Student: What surface does this nanobody cover on its target, an IS200/IS605 family transposase from a candidate division TA06 bacterium?

Target: MPHSYSKIWVHLVWSTKDRPPYLTKDIKNKVIFHIKEKAKTEGIYVDTVNGVEDHVHCLIDLGLKRSIADTVNLLKGESSHWVNEQALMKFHFNWQIGYGAFSLGESQLDTVRHYILNQEEHHKVKTFVEEFDELLKTYKVAHDDKRP

Starting nanobody: QVQLVESGGGLVQTGGSLRLSCAASGRSFSSRAMGWFRQAPGKEREFVSSIDWSGKLTFYANSVKGRFTISRDNAKNTVYLQMNSLKAEDTAVYYCAAPQLPFFVGPDEENYAYWGQGTQVTVSS

Structure prediction before any mutation:
């Protein structure tokens, strides 16, 4: 769209199906790198992507071309397909259905980026379920017991 | 997981200055936002100021803007509140706090999970 301008930062969070720790360090690094490269090819701006063995955090500029849902479906769907195509697992890999999506202002970008980059340290003592519940509380999101 | 100890409170005359310190122990101080709250006698605890992990993003309650400055020294695991031009209404117990979610810098007290014991600031005429 000519003369349309946006900056829409979104913090995305999703997990492995039923949250087993399938993303061992080597596999995690390959998956994260692939997500970054595929996003670039598809015109999705990824500021930061990181994770630990059972979940991924991704910080994007949403842009004007796709919905949040279409963007997440592309990133999750393409990466799970790639994991299986590369036979990185001895079984069929899936992400958990669902995701968290939380907006942030430009002034918060550096602090959220730092948080995403510090995931290994953060999760030495905190589970994904605990982290996700804190995100829901902080953003005042009503929820049931299901988690992405 | 995070323990917080305030110091630097005391008695000061109107128009004077104090510097509060909050020493943090525990994991990942340098990755965590910090805040200051205060509670005057008979009143609810209120937000004063907050600072992100880097020290670059700060917030202030309107009642203290221009008079108070929050800062941090990550090498010393310490956050500071420089209080200038003190008024009688600044009399309160001042609390250092840290949020459960490390990047939270908002004023909502319910998002802060770790609290110090408080330090008394008394401003007299």
């Amino acid at each position: 769209m000519p003369h349309s301008y946006s900056k829409i930062w979104v913090h995305l969070v999703w997990s492995t199906k039923d949250r087993p720790p399938y993303l061992t360090k080597d596999i995690k690094n390959k998956v994260i790198f692939h997500i970054k490269e595929k996003a670039k090819t598809e015109g999705i701006y990824v500021d930061t992507v990181n994770g630990v063995e059972d979940h991924v955090h991704c910080l994007i500029d949403l842009g004007l071309k796709r919905s949040i849902a279409d963007t997440v479906n592309l990133l999750k769907g393409e990466s799970s397909h790639w994991v299986n195509e590369q036979a990185l697992m001895k079984f069929h890999f899936n992400w958990q259905i669902g995701y968290g999506a939380f907006s942030l202002g430009e002034s918060q970008l550096d602090t959220v980026r730092h948080y995403i980059l510090n995931q290994e340290e953060h999760h030495k003592v905190k589970t994904f379920v605990e982290e996700f519940d804190e995100l829901l509380k902080t953003y005042k999101v009503a929820h049931d017991d299901k988690r992405p | 997981q995070v323990q917080l100890v305030e110091s630097g409170g005391g008695l000061v005359q109107t128009g004077g200055s104090l510097r509060l310190s909050c020493a943090a122990s525990g994991r990942s101080f340098s990755s965590r936002a910090m805040g200051w709250f205060r509670q005057a006698p008979g009143k609810e605890r209120e937000f004063v100021s907050s600072i992100d992990w880097s020290g670059k993003l700060t917030f202030y309650a309107n009642s203290v803007k221009g008079r108070f400055t929050i800062s941090r020294d990550n090498a010393k695991n310490t956050v500071y509140l420089q209080m200038n031009s003190l008024k009688a209404e600044d009399t309160a117990v001042y609390y250092c706090a840290a949020p459960q979610l490390p990047f939270f810098v908002g004023p909502d007290e319910e998002n802060y999970a770790y609290w110090g014991q408080g330090t008394q600031v008394t401003v007299s005429s």

Tutor: It covers a mostly helical stretch from target Ser107 to Lys140, where hydrophobic and charged side chains mix. Numbering runs sequentially along each chain, without an antibody scheme. Every structure and binding verdict here comes from computation rather than experiment.

Student: Is the binder's Ser28→Asn mutation affinity-enhancing, affinity-reducing or neutral?

Tutor: Neutral, by prediction. Ser28 in CDR1 only grazes target Glu121. The larger asparagine rests against it, and binder Asp52 meets target Thr111 while nearing the like-charged Asp110. The starting design remains the baseline, the best so far on which each mutant is built.

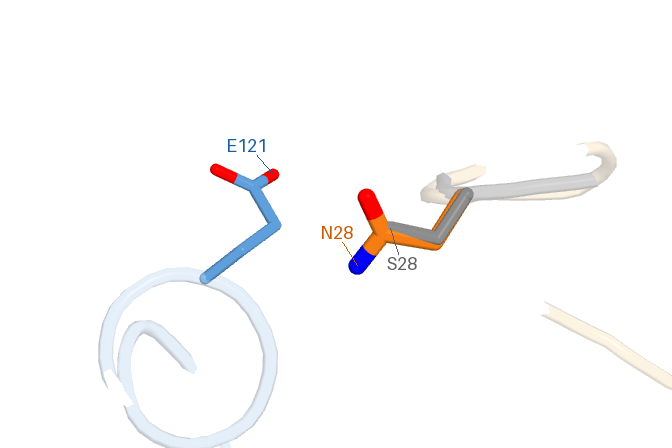
Ser28→Asn beside target Glu121, with the old side chain gray, the new one orange and target residues blue. Throughout, dashed lines are the polar contacts of just the one model drawn; the text goes by what most predictions agree on, which may be fewer bonds.

Student: Is the Phe103→Val mutant a better binder than the baseline?

Tutor: No, it is predicted to be far poorer. Phe103 in CDR3 lies against target Thr111, Val112, Tyr115 and Leu135, a largely hydrophobic patch. With valine, no reliable binding arrangement emerges. Valine is also hydrophobic, but probably too short to span that patch.

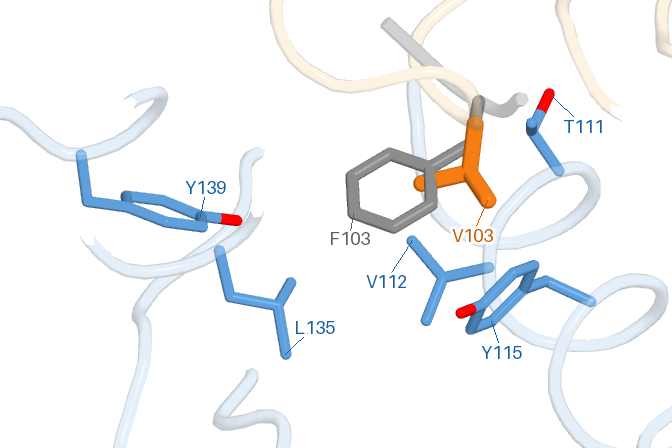
Phe103→Val among target Thr111, Val112, Tyr115, Leu135 and Tyr139.

Student: Does Ser28→Pro with Phe103→Asp bring a gain in affinity?

Tutor: No, predicted affinity drops sharply, and the binder cannot be placed with confidence. Aspartate would put a charge where the ring meets target Val112 and Leu135, which is likely costly. Proline may also constrain CDR1, so the blame cannot be divided.

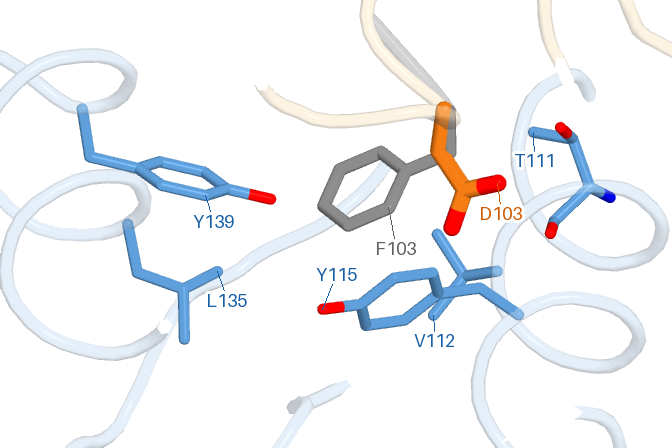
Phe103→Asp laid onto the baseline pose, near target Thr111, Val112, Tyr115 and Leu135.

Student: Would Arg27→Lys tighten or loosen the grip on the target?

Tutor: Neither, the prediction suggests. Arg27 in CDR1 forms a salt bridge with target Glu121 and leans on Val125 and the like-charged Lys124. Lysine only brushes Glu121. Perhaps the bridge is worth little, or repulsion from Lys124 offsets it.

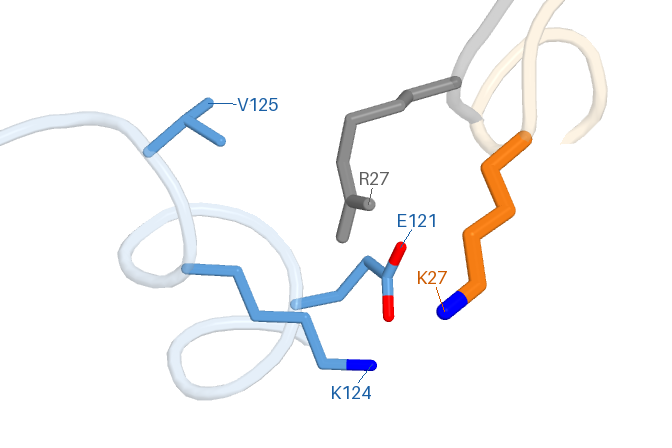
Arg27→Lys beside target Glu121, Lys124 and Val125.

Student: Does Ser28→Gly outperform the baseline at binding?

Tutor: No, they are predicted to perform alike. Glycine gives up the faint touch on target Glu121. Binder Arg27 leaves target Val125, while binder Asp52 reaches target Thr111. As with asparagine, the result suggests that little depends on this serine.

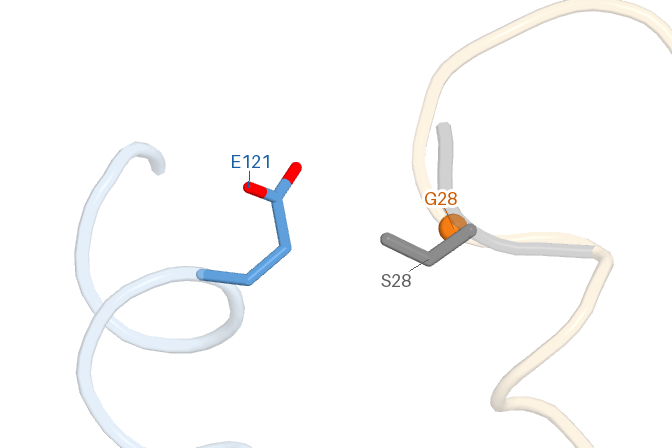
Ser28→Gly near target Glu121.

Student: Does binding rise after Gln100→Tyr and Phe104→Tyr?

Tutor: Yes, predicted binding rises, and this double CDR3 mutant becomes the baseline. Gln100 hydrogen-bonds to target Glu134; tyrosine loses that bond but still lies against Glu134 and makes a backbone hydrogen bond with target Lys126. Tyr104 keeps phenylalanine's contact with target Thr138, which binder Asn111 now also touches. The longer reach at 100 may help, but neither mutation is tested alone.

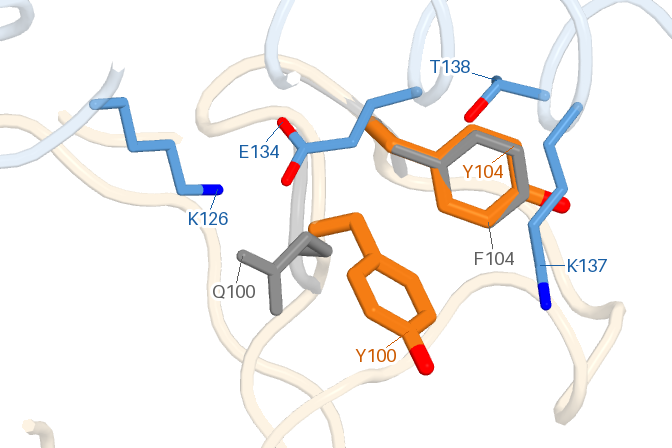
Gln100→Tyr and Phe104→Tyr with target Lys126, Glu134, Lys137 and Thr138.

Student: How would you classify Tyr100→Arg: enhancing, reducing or neutral?

Tutor: Neutral for computed affinity, so Tyr100 stays. Arginine remains against target Glu134 but loses the Lys126 bond and approaches the positive Lys137, whose backbone hydrogen bond with binder Glu110 disappears. These losses do not explain the unchanged result, although general attraction to Glu134 might compensate.

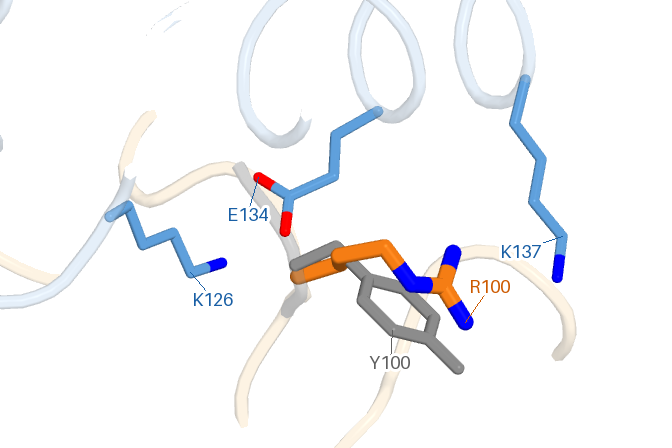
Tyr100→Arg near target Lys126, Glu134 and Lys137.

Student: Do Ser28→Phe and Asn111→His together make a better binder?

Tutor: No, the prediction is a poorer one. Phe28 finds no stable partner. In CDR3, His111 keeps asparagine's contact with target Thr138, adds one with Lys137 and hydrogen-bonds to Glu134. However, binder Tyr100 and Glu110 lose their backbone hydrogen bonds with target Lys126 and Lys137, even as Tyr100 gains packing. The loop may sit less comfortably, though either mutation could be responsible.

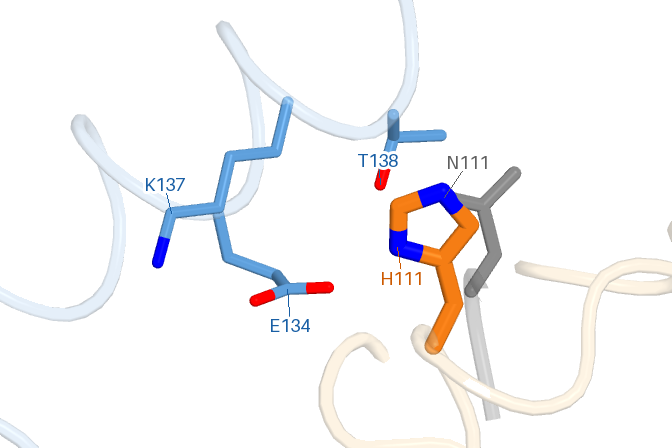
Asn111→His beside target Glu134, Lys137 and Thr138.

Student: Is Trp53→Leu a gain-of-affinity mutation?

Tutor: No, it greatly reduces modelled affinity. At this CDR2 position, leucine touches target Thr111 and His114 just as tryptophan does, but binder Phe103 loses contact with target Leu135. A flat ring at 53 may support the binder in a way that keeps Phe103 seated.

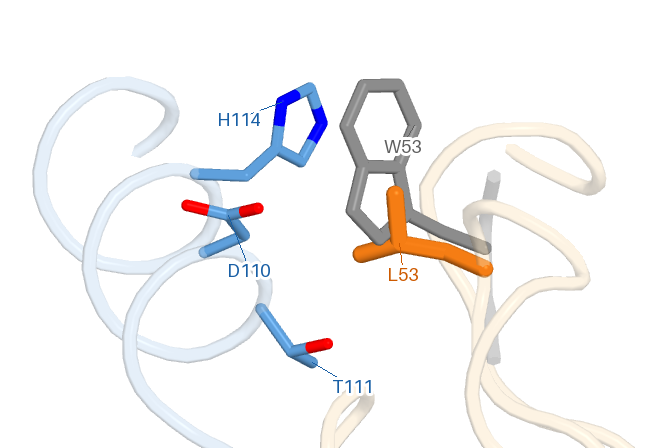
Trp53→Leu beside target Asp110, Thr111 and His114.

Student: Would Phe103→Arg tighten or loosen the grip?

Tutor: Loosen it greatly, by prediction, leaving no trustworthy pose. Arginine has the length valine lacks, but its charged tip presumably suits the patch around target Val112 and Leu135 much less than a nonpolar ring does.

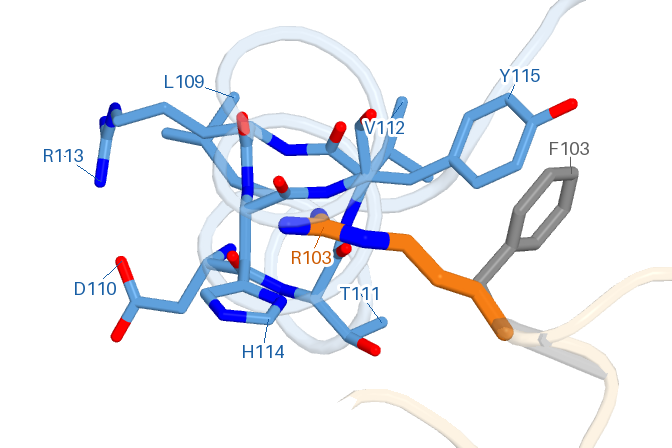
Phe103→Arg laid onto the baseline pose, with target residues Leu109 through Tyr115.

Student: Does the mutant with Leu101→Tyr and Phe103→Tyr outperform the baseline?

Tutor: No, it is predicted to underperform badly, with no dependable placement. In the baseline, CDR3's Leu101 rests on target Glu134, Leu135 and Thr138, sharing Leu135 with Phe103. Extra bulk at 101 or a buried hydroxyl at 103 could spoil that fit; the pair cannot tell us which.

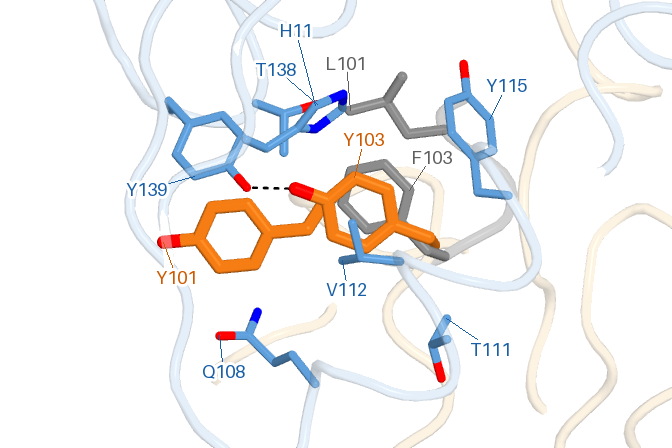
Leu101→Tyr and Phe103→Tyr near target Thr111, Val112, Tyr115, Thr138 and Tyr139.

Student: Does binding rise after Trp53→Tyr?

Tutor: Yes, it rises in the prediction, and Tyr53 joins the baseline. Tyrosine lies against the same target residues, Thr111 and His114, so the contacts alone do not explain the gain. Considering leucine too, a smaller aromatic ring with a polar tip may suit this partly polar spot.

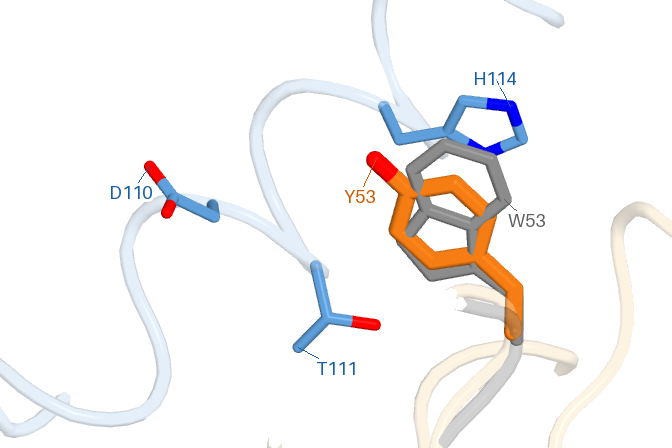
Trp53→Tyr beside target Asp110, Thr111 and His114.

Student: Is the combination of Arg27→Gln, Ser31→His and Tyr100→Trp affinity-enhancing, affinity-reducing or neutral?

Tutor: Affinity-enhancing, as computed, and all three enter the baseline. Gln27 touches target Val125, shedding both the Glu121 salt bridge and the nearby like charge of Lys124. In CDR1, His31 trades serine's hydrogen bond to target Asn118 for one to His114, and nestles against both. Trp100 loses tyrosine's backbone hydrogen bond but spreads over target His122, Lys126, Glu130, Glu131 and Glu134, while binder Tyr114 gains a hydrogen bond to Lys126. That broad coverage plausibly helps, though no single mutation can take the credit.

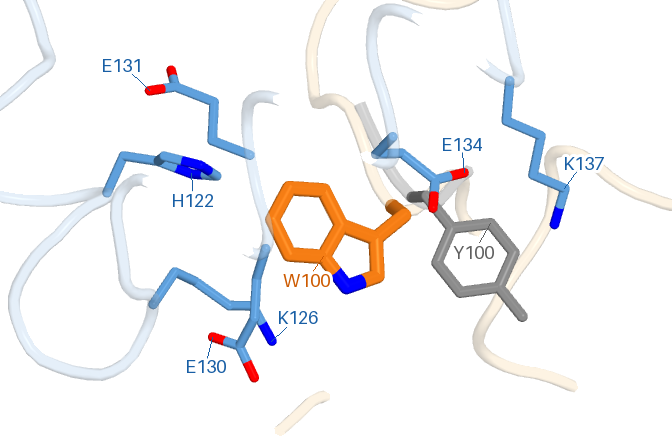
Tyr100→Trp among target His122, Lys126, Glu130, Glu131 and Glu134.

Student: Is the version with His31→Leu and Tyr53→Ile a better binder than that baseline?

Tutor: No, it is expected to bind far more poorly. Leu31 still touches target His114 and Asn118 but cannot make histidine's hydrogen bond. In this baseline, Tyr53 also hydrogen-bonds to target Asp110; isoleucine loses that bond and scarcely reaches Thr111 and His114. Binder Ser28 loses a hydrogen bond to target Glu121, and Phe103 again parts from target Leu135. The echo of Trp53→Leu suggests that the missing ring contributes.

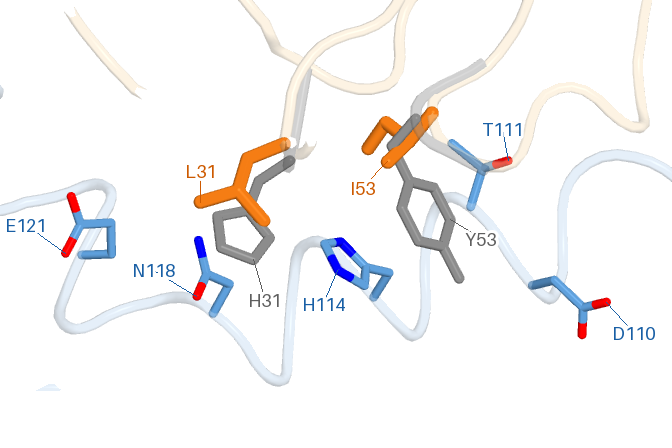
His31→Leu and Tyr53→Ile with target Asp110, Thr111, His114, Asn118 and Glu121.

Student: Does Asn111→Trp give a gain in affinity?

Tutor: No, predicted affinity falls steeply, and no convincing complex forms. Binder Asn111 sits against target Thr138, where there may be too little room for tryptophan. The earlier mutant containing His111 is consistent with that reading.

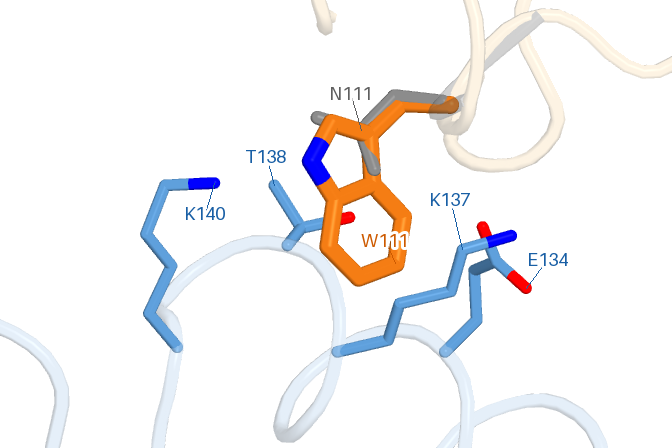
Asn111→Trp laid onto the baseline pose, near target Glu134, Lys137, Thr138 and Lys140.

Student: Would Leu101→Gln with Glu110→Leu tighten or loosen the grip?

Tutor: Loosen it severely in the model, with the pose left uncertain. Glutamine brings a polar group to where Leu101 meets target Leu135. Glu110 in CDR3 contacts target Lys137 and forms a salt bridge with Lys140, which leucine cannot make. Either change could account for the drop, and the baseline stands.

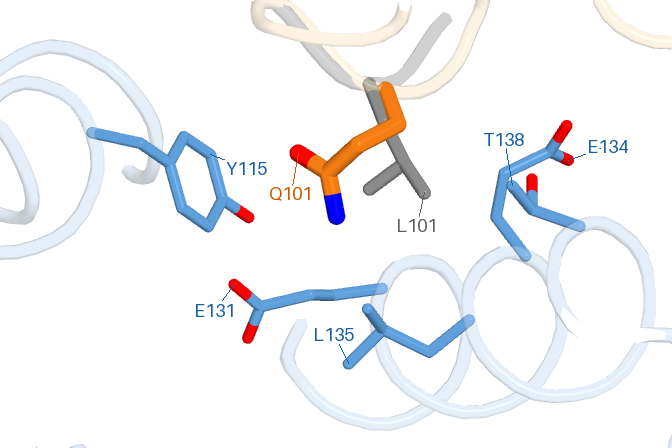
Leu101→Gln laid onto the baseline pose, near target Tyr115, Glu134, Leu135 and Thr138.

Student: Which design is best overall?

Tutor: The one carrying Arg27→Gln, Ser31→His, Trp53→Tyr, Gln100→Trp and Phe104→Tyr. It is predicted to bind far better than the start, with a confidently modelled interface.

Final nanobody: QVQLVESGGGLVQTGGSLRLSCAASGQSFSHRAMGWFRQAPGKEREFVSSIDYSGKLTFYANSVKGRFTISRDNAKNTVYLQMNSLKAEDTAVYYCAAPWLPFYVGPDEENYAYWGQGTQVTVSS

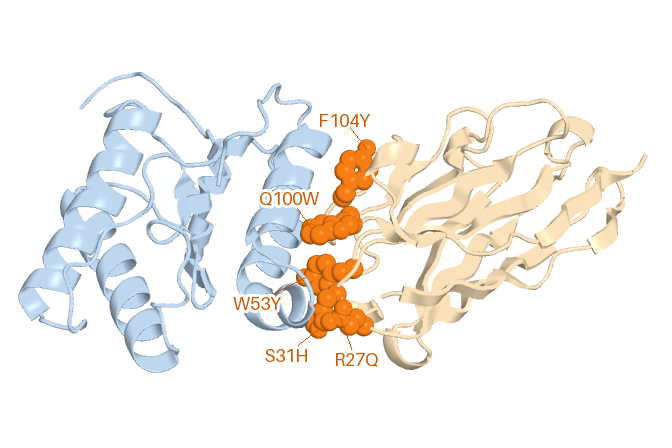
The final complex, with the target pale blue, the binder pale orange and side chains that differ from the start as orange spheres.

Student: What does this target want from a binder?

Tutor: The predictions favor a hydrophobic center, with binder Phe103 on target Thr111, Val112, Tyr115 and Leu135, flanked by binder Leu101 and Pro102. They favor an aromatic residue at binder position 53, tyrosine over tryptophan, against target Thr111 and His114. Binder Trp100 supplies a broad ring and His31 a hydrogen-bonding one, though both are favored only in combination with Gln27. At the edge, the acidic binder residues Asp108 and Glu110 pair with target Lys140.

Binder positions 27 and 28 appear to tolerate modest changes. The predictions argue against a small or charged residue at 103, an aliphatic one at 53 and a bulky one at 111. Less certainly, since the evidence comes from paired mutations, they also discourage polar replacements for Leu101 and removing the charge of Glu110.